Fitting a nanobody to a bacterial MoaD/ThiS family protein

The site on this bacterial MoaD/ThiS family protein poses a problem of mixed chemistry. Along a helix and its neighbouring loops, leucines, methionines and a tryptophan lie among charged side chains. A binder must cover the greasy surface without stripping water from charges that it leaves unpaired. All structures and changes in binding described here come from computer prediction, not from experiment.

The target sequence is: MARVKVKTFSVIRDALGADVVEVEVESPGTVGSVLDALLLKYGTALKEKIWDPEAGEMAPFLMRLNDEIIRSKFDMDRSIQDGDQIAIIFPIGGG

The starting nanobody is: QVQLQESGGGLVQAGGSLRLSCAASGNFLSDNGVGWYRQAPGKEREFVAAIGLFGHTYYADSVKGRFTISRDNAKNTVYLQMNSLKPEDTAVYYCASDPKAYWGQGTQVTVSS

A model of the two together, with the target as the first chain:
Amino acid sequence: MARVKVKTFSVIRDALGADVVEVEVESPGTVGSVLDALLLKYGTALKEKIWDPEAGEMAPFLMRLNDEIIRSKFDMDRSIQDGDQIAIIFPIGGG
Amino acid sequence: QVQLQESGGGLVQAGGSLRLSCAASGNFLSDNGVGWYRQAPGKEREFVAAIGLFGHTYYADSVKGRFTISRDNAKNTVYLQMNSLKPEDTAVYYCASDPKAYWGQGTQVTVSS
């Protein structure tokens, strides 16, 4: 099991009800498994913010894995370890 | 409104197997994560297993190694394969796509010793 802290901003924070949430995922974990755990826990409220239903894929946004900027659609297979932090970052001003 | 339909429950001897199904119309289950929960008489509902939107699976400790969740997108169905069943697994089993959303009627699983 790996515990990952997920930092949130404005609209995501409102959907989750917290500035930081913690999820547990099976080892070995990936960014994708952390997002799946969040979606399973928070349901439609989170999905509406990060998923593009017409494209059938995640909306394009940035995340931060510890100190590294990563991309929503292209870095889902990035490994995570116990104690890692992810911040979900959306573009400001027109997305 | 999407409705989830559980099926596959029944009476089985300890050590036996059952396969539960959770079906929906359209492609709802291919676009959403799904969890299985169970409730025994006089107990609170507890998490059993889940499969996420991206295919990652999660299991309660009490069922790891015995239960397997899977999804068949072509049939818009999620399955719970339950092996090595114990009397403690006796419960009504429910599937849900959102823990705060509508719950189905459930399917009874009874494991006799």

Residues are numbered sequentially along each chain, not by an antibody scheme. At the outset, the binder's CDR1 loop hydrogen bonds to target Lys47, while CDR2 surrounds target Asp36 and rests against nearby hydrophobic residues. Each step mutates the working design, the best so far, and is judged against it. Mutations are always in the binder.

We begin in CDR1 with asparagine in place of Asp31. The variant is a better predicted binder and becomes the working design. Asn31 keeps the backbone hydrogen bond to target Lys47 and adds a bond to target Trp51, while binder Phe54 and Asp98 gain packing. A neutral amide may sit more comfortably than an acid beside a target loop that carries Asp52 and Glu54.

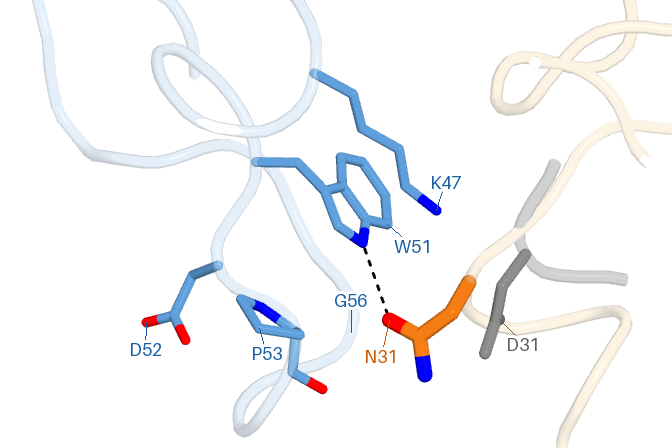
Asparagine (orange) in place of Asp31 (gray), with target residues in blue, including Lys47, Trp51 and Pro53. In every panel, a dashed line is a polar contact in that particular model; a bond that most other predictions lack is treated as absent in the text.

The next step puts lysine in place of Ser30 in CDR1 and phenylalanine in place of Tyr58 in CDR2. This gives a better predicted binder, and both mutations are kept. Lys30, like the serine, only grazes the target. Phe58 gives up the tyrosine's hydrogen bonds to the backbone of target Ser33 and Ala37 but still lies against Asp36, Ala37 and Leu40. The ring appears to matter more than its hydroxyl, though this step cannot separate the two mutations.

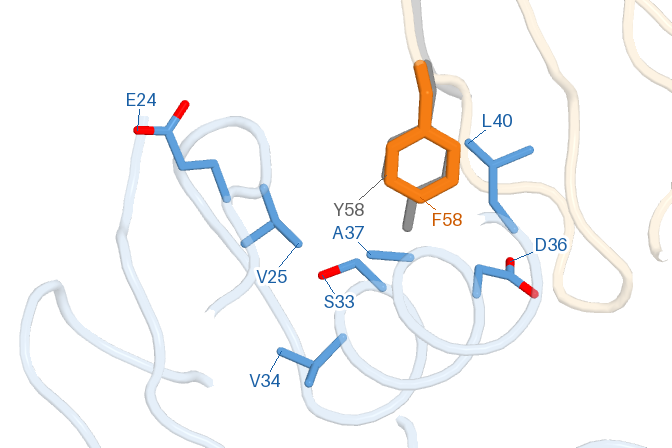
Phenylalanine in place of Tyr58, near target Ser33, Asp36, Ala37 and Leu40.

With proline in place of Ala50 in CDR2, the design is a poorer predicted binder, so alanine stays. Either residue touches target Leu40, but CDR3 loses its packing against target Leu40, Gly43 and Thr44. Proline restricts the backbone and lacks an amide hydrogen, which may disturb how the neighbouring loop sits.

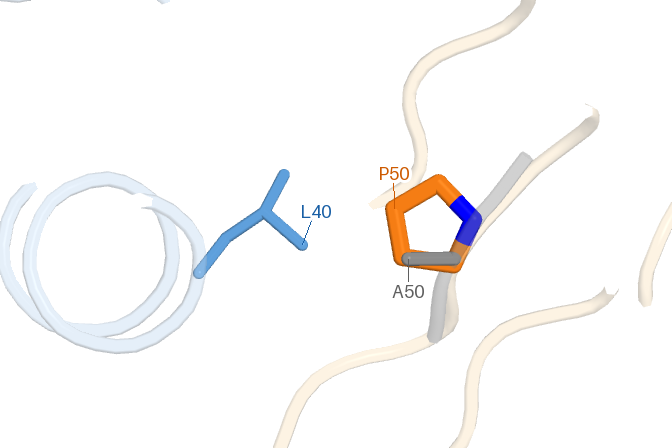
Proline in place of Ala50, beside target Leu40.

Serine in place of Lys30 makes an equally good predicted binder, and the working design keeps lysine. Both side chains merely brush target Trp51 and Gly56. This suggests that the earlier paired gain came mainly from Phe58.

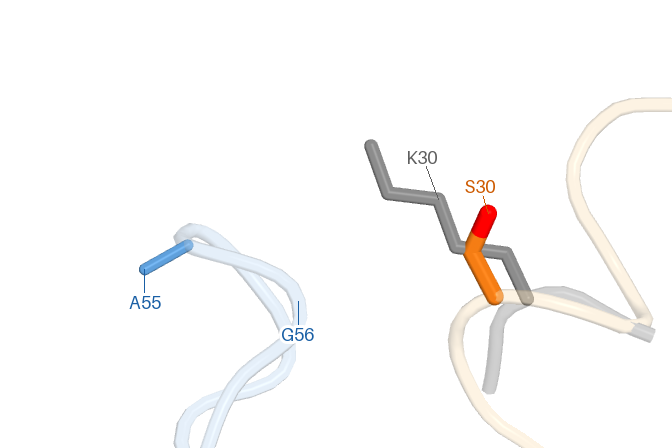
Serine in place of Lys30, near target Ala55 and Gly56.

Next comes aspartate in place of Asn31, which leaves predicted binding about the same; asparagine remains. Aspartate holds the bonds to target Lys47 and Trp51 but loses the packing and backbone hydrogen bond that asparagine now has with target Pro53. Binder His56 meanwhile trades a bond to target Ser33 for one to Asp36. The Trp51 bond is thus not unique to asparagine, whose advantage seems to depend on the surrounding sequence.

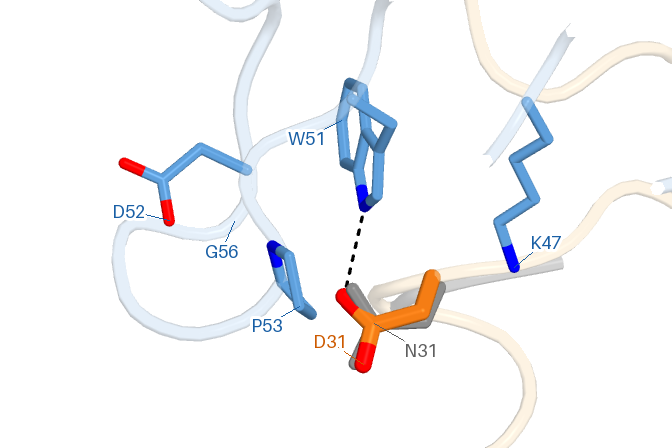
Aspartate in place of Asn31, near target Lys47, Trp51 and Pro53.

Leucine in place of Phe54, in CDR2, yields a better predicted binder and is carried forward. Leucine retains the backbone bond to target Asp36 and the packing against Asp36, Trp51 and Met58, giving up Leu35 and Met76 while picking up Gly32. Elsewhere, binder Lys30 bonds to the backbone of target Glu54 and binder His56 to Asp36, although some packing on target Leu40 and Gly43 disappears. The smaller hydrophobic side chain may let the loops settle more favorably.

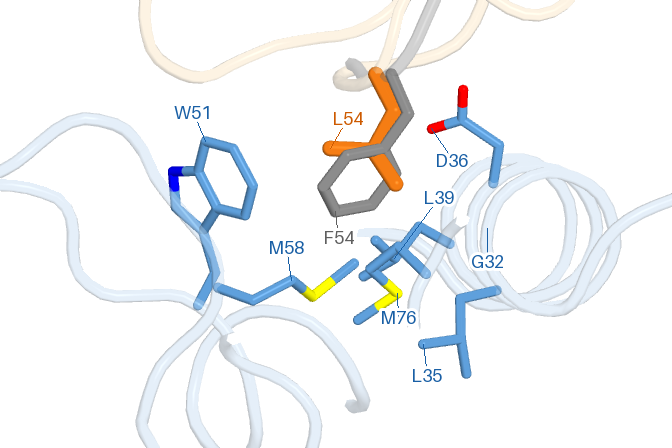
Leucine in place of Phe54, among target Gly32, Asp36, Trp51, Met58 and Met76.

The following step combines histidine in place of Gly55 in CDR2 with three CDR3 mutations: glutamate in place of Asp98, aspartate in place of Pro99 and proline in place of Ala101. The result is a better predicted binder, and all four enter the working design. Positions 98 and 99 previously only skimmed the target; now both form salt bridges with its Lys47. Glu98 also packs against target Leu40 and Gly43, while Asp99 meets Gly43 and hydrogen bonds to the side chain and backbone of Thr44. His55 preserves glycine's backbone bond to target Asp36, and Pro101 makes no lasting contact. Two acids reaching a positive charge offer a plausible explanation, but no single mutation can be credited.

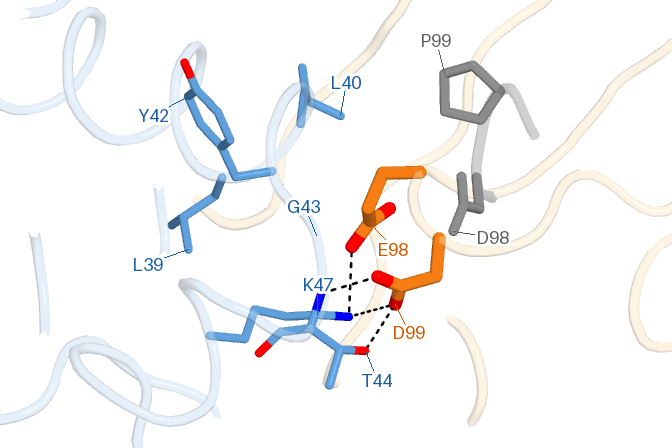
Aspartate in place of Pro99 and glutamate in place of Asp98, near target Leu40, Gly43, Thr44 and Lys47, with the old binder laid onto the new pose.

Aspartate in place of Asn31, tried in this background, is a poorer predicted binder and is set aside. The bonds to target Lys47 and Trp51 survive, but the one to the Pro53 backbone goes. Binder Lys30 shifts its bond from target Glu54 to Pro53, and binder Leu53 loses target Leu39. Asparagine can donate a side-chain hydrogen bond to a backbone carbonyl, which charged aspartate cannot. That difference cost nothing evident before, so a harmless mutation need not stay harmless as a design changes.

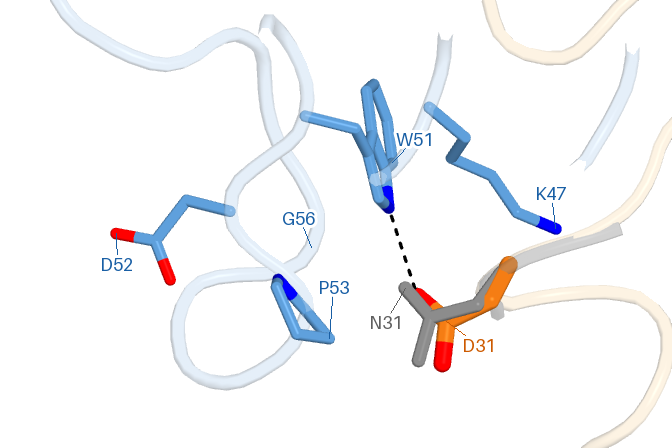
Aspartate in place of Asn31, beside target Lys47, Trp51, Asp52 and Pro53.

Putting methionine in place of Phe58 produces a poorer predicted binder, and phenylalanine is retained. Methionine still reaches target Ala37 and Leu40 but misses Asp36. A flexible chain probably covers this stretch of helix less well than a flat ring.

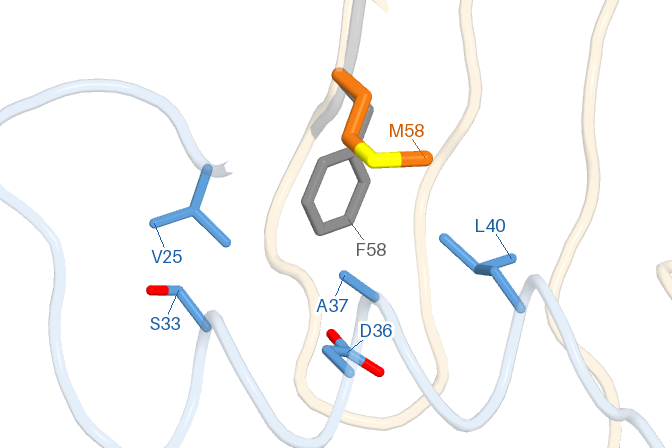
Methionine in place of Phe58, near target Asp36, Ala37 and Leu40.

Another step brings tyrosine in place of Lys30, tryptophan in place of Ile51, tyrosine in place of Leu53 and lysine in place of Leu54. This is a far poorer predicted binder and is discarded. The model cannot place it on the target with confidence, so its contacts are unknown. The two binder leucines had covered target Leu39, Trp51 and Met58 between them. Added bulk and a charge on that greasy patch could both be harmful, but their effects cannot be separated.

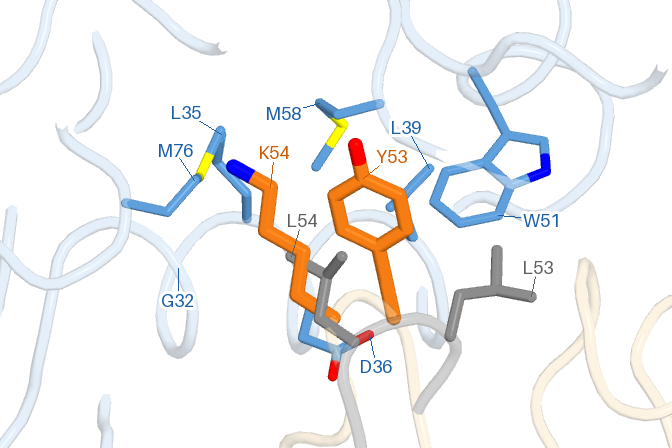
Tyrosine in place of Leu53 and lysine in place of Leu54, near target Leu39, Trp51 and Met58, with the variant laid onto the earlier design's pose.

A variant with valine in place of Asn31, serine in place of Gly52, aspartate in place of Leu53 and proline in place of Glu98 is also a far poorer predicted binder and is dropped. Again no reliable complex emerges. Valine cannot make asparagine's side-chain bonds, proline cannot pair with target Lys47, and aspartate brings charge to where leucine met target Leu39 and Trp51. Any of these, or crowding by serine, might contribute.

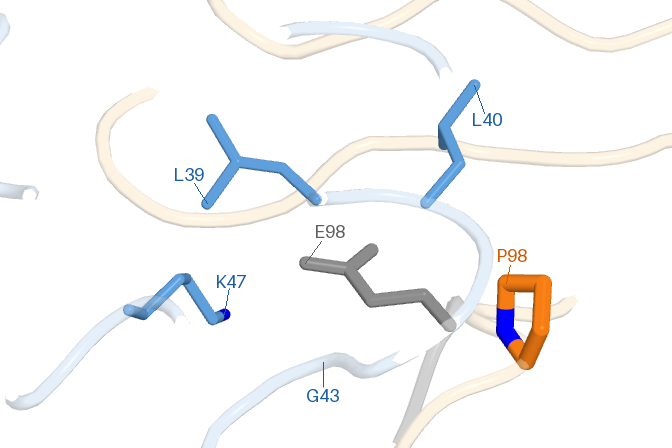
Proline in place of Glu98, near target Leu40, Gly43 and Lys47, with the variant laid onto the earlier design's pose.

Arginine in place of Gly33 in CDR1, together with leucine in place of Ala50, makes a far poorer predicted binder, and neither is kept. Both touch target Leu40, and arginine adds a bond to the backbone of target Leu39. Yet binder Asn32 loses its bond to target Lys47, and binder Leu53 and Leu54 lose target Leu39 and Trp51, respectively. The larger side chains may prop the interface apart, costing more than the new contact supplies.

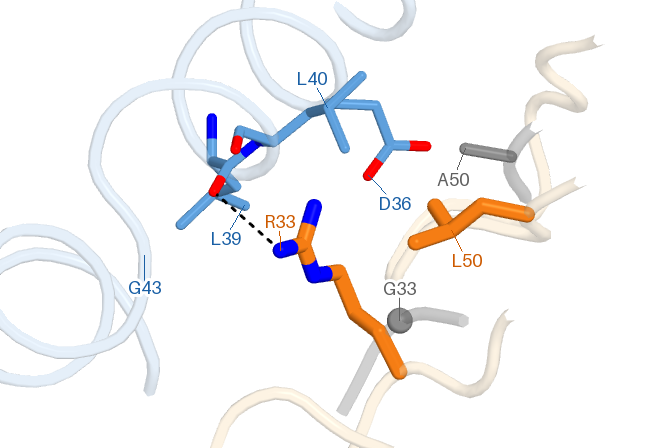
Arginine in place of Gly33 and leucine in place of Ala50, near target Leu39 and Leu40.

With threonine in place of Ile51 and tyrosine in place of Leu54, the nanobody is a far poorer predicted binder, so the working design stands. Position 51 hardly meets the target either way. Tyr54 reaches target Met76 but loses Trp51, and binder Ala50 comes off target Leu40. The hydroxyl may suit this hydrophobic patch badly, or threonine may support CDR2 less well from within.

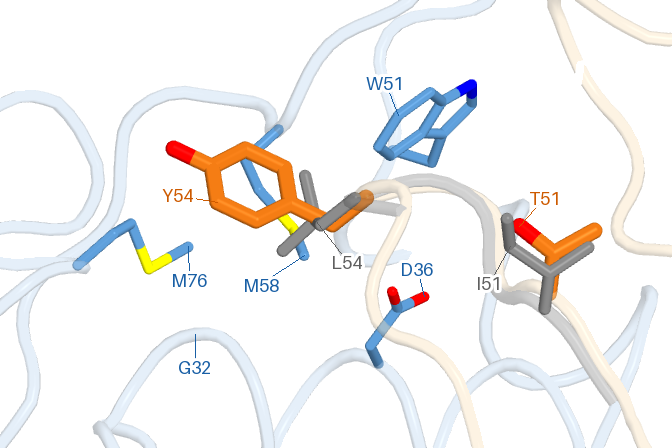
Tyrosine in place of Leu54 and threonine in place of Ile51, with target Asp36, Trp51, Met58 and Met76.

Asparagine in place of Leu53 gives a poorer predicted binder and is not adopted. The backbone bond to target Asp36 and contacts with Leu39 and Trp51 persist, but packing against Lys47 is lost. Burying a polar amide against these nonpolar surfaces is likely less favorable than burying leucine.

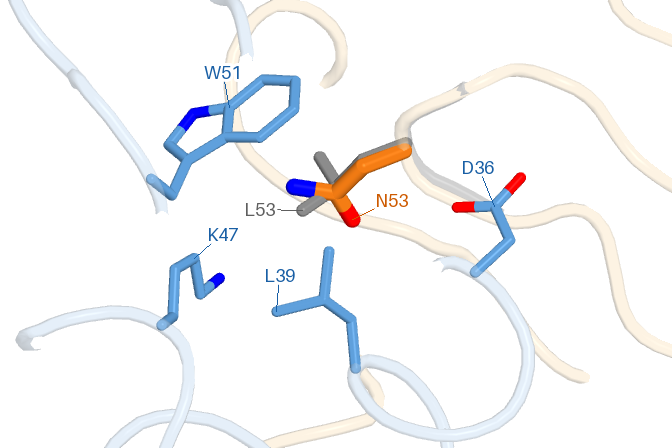
Asparagine in place of Leu53, among target Asp36, Leu39, Lys47 and Trp51.

Tyrosine in place of Phe58 is a comparable predicted binder, and phenylalanine stays. The ring packs as before, and the hydroxyl regains its bonds to the backbone of target Ser33 and Ala37. These may only repay the cost of removing it from water. Any earlier edge for phenylalanine is not apparent in this background.

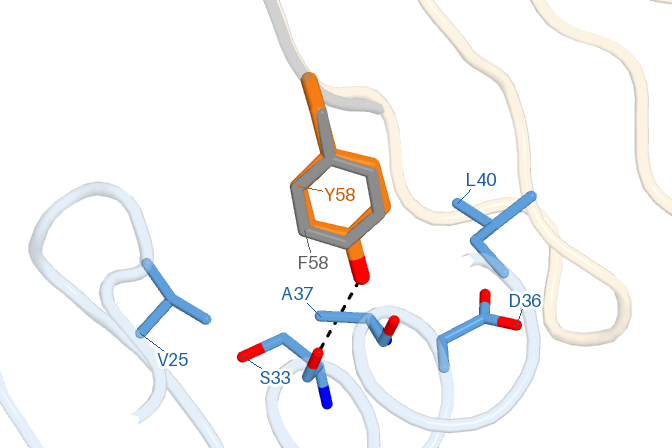
Tyrosine in place of Phe58, near target Ser33, Asp36, Ala37 and Leu40.

Serine in place of Phe58 makes a far poorer predicted binder and is rejected. The short side chain has no consistent contact with the target, giving up Asp36, Ala37 and Leu40. Alongside the methionine and tyrosine results, this points to a need for broad aromatic coverage here.

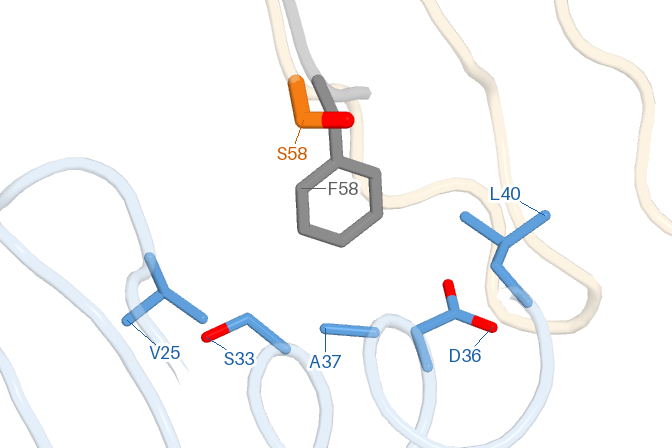
Serine in place of Phe58, with target Asp36, Ala37 and Leu40.

The next variant has arginine in place of Lys30, aspartate in place of Asn31, tyrosine in place of Phe58 and valine in place of Asp99. It is a far poorer predicted binder and is not carried forward. Arg30 loses the bond to target Glu54, and Asp31 keeps only its backbone bond to target Lys47. Val99 touches target Lys41 but forfeits the Lys47 salt bridge and the Thr44 bonds. Tyrosine alone was neutral and Asp31 alone was unfavorable, so the further losses at positions 30 and 99 may deepen the decline.

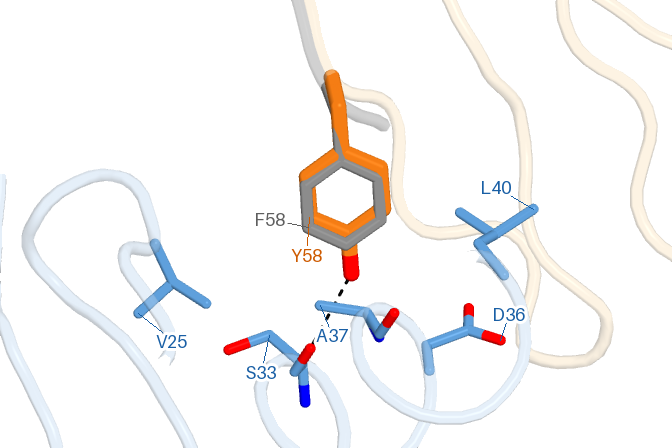
Tyrosine in place of Phe58, beside target Ser33, Ala37 and Leu40.

The best design overall carries Lys30, Asn31, Leu54, His55, Phe58, Glu98, Asp99 and Pro101. It is a far better predicted binder than the starting nanobody, and its interface is modelled with confidence.

Its sequence is: QVQLQESGGGLVQAGGSLRLSCAASGNFLKNNGVGWYRQAPGKEREFVAAIGLLHHTFYADSVKGRFTISRDNAKNTVYLQMNSLKPEDTAVYYCASEDKPYWGQGTQVTVSS

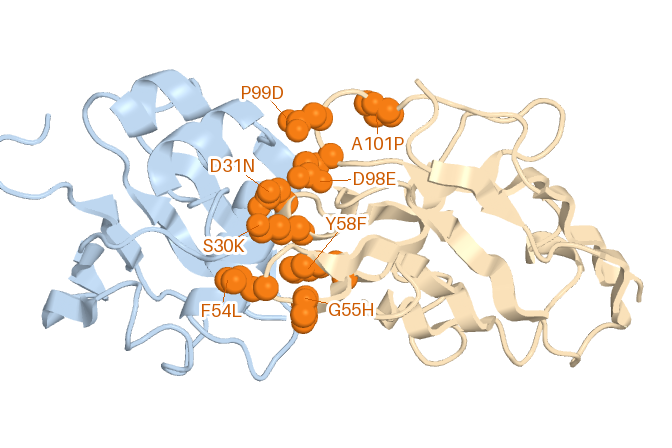
The whole final complex, with the target in pale blue, the binder in pale orange and side chains that differ from the start as orange spheres.

The predictions favor a binder that uses CDR2 to cover the target's hydrophobic surface. That means leucines at binder positions 53 and 54 against target Leu39, Trp51 and Met58, and an aromatic ring at 58 over target Ala37 and Leu40. Backbone hydrogen bonds from binder residues 53 to 56, joined by the His56 side chain, hold target Asp36. Target Lys47 is met by binder Asn31 and Asn32 and by acids at 98 and 99, though those acids arrived as part of a group. Asparagine is the safer choice at binder position 31, where it also bonds to the target's loop.

The predictions disfavor proline at binder position 50, a polar replacement for Leu53 and loss of the ring at 58. Combined mutations also argue for keeping binder positions 33 and 50 small, avoiding charged or hydroxyl-bearing side chains at 54, and preserving the CDR3 salt bridges.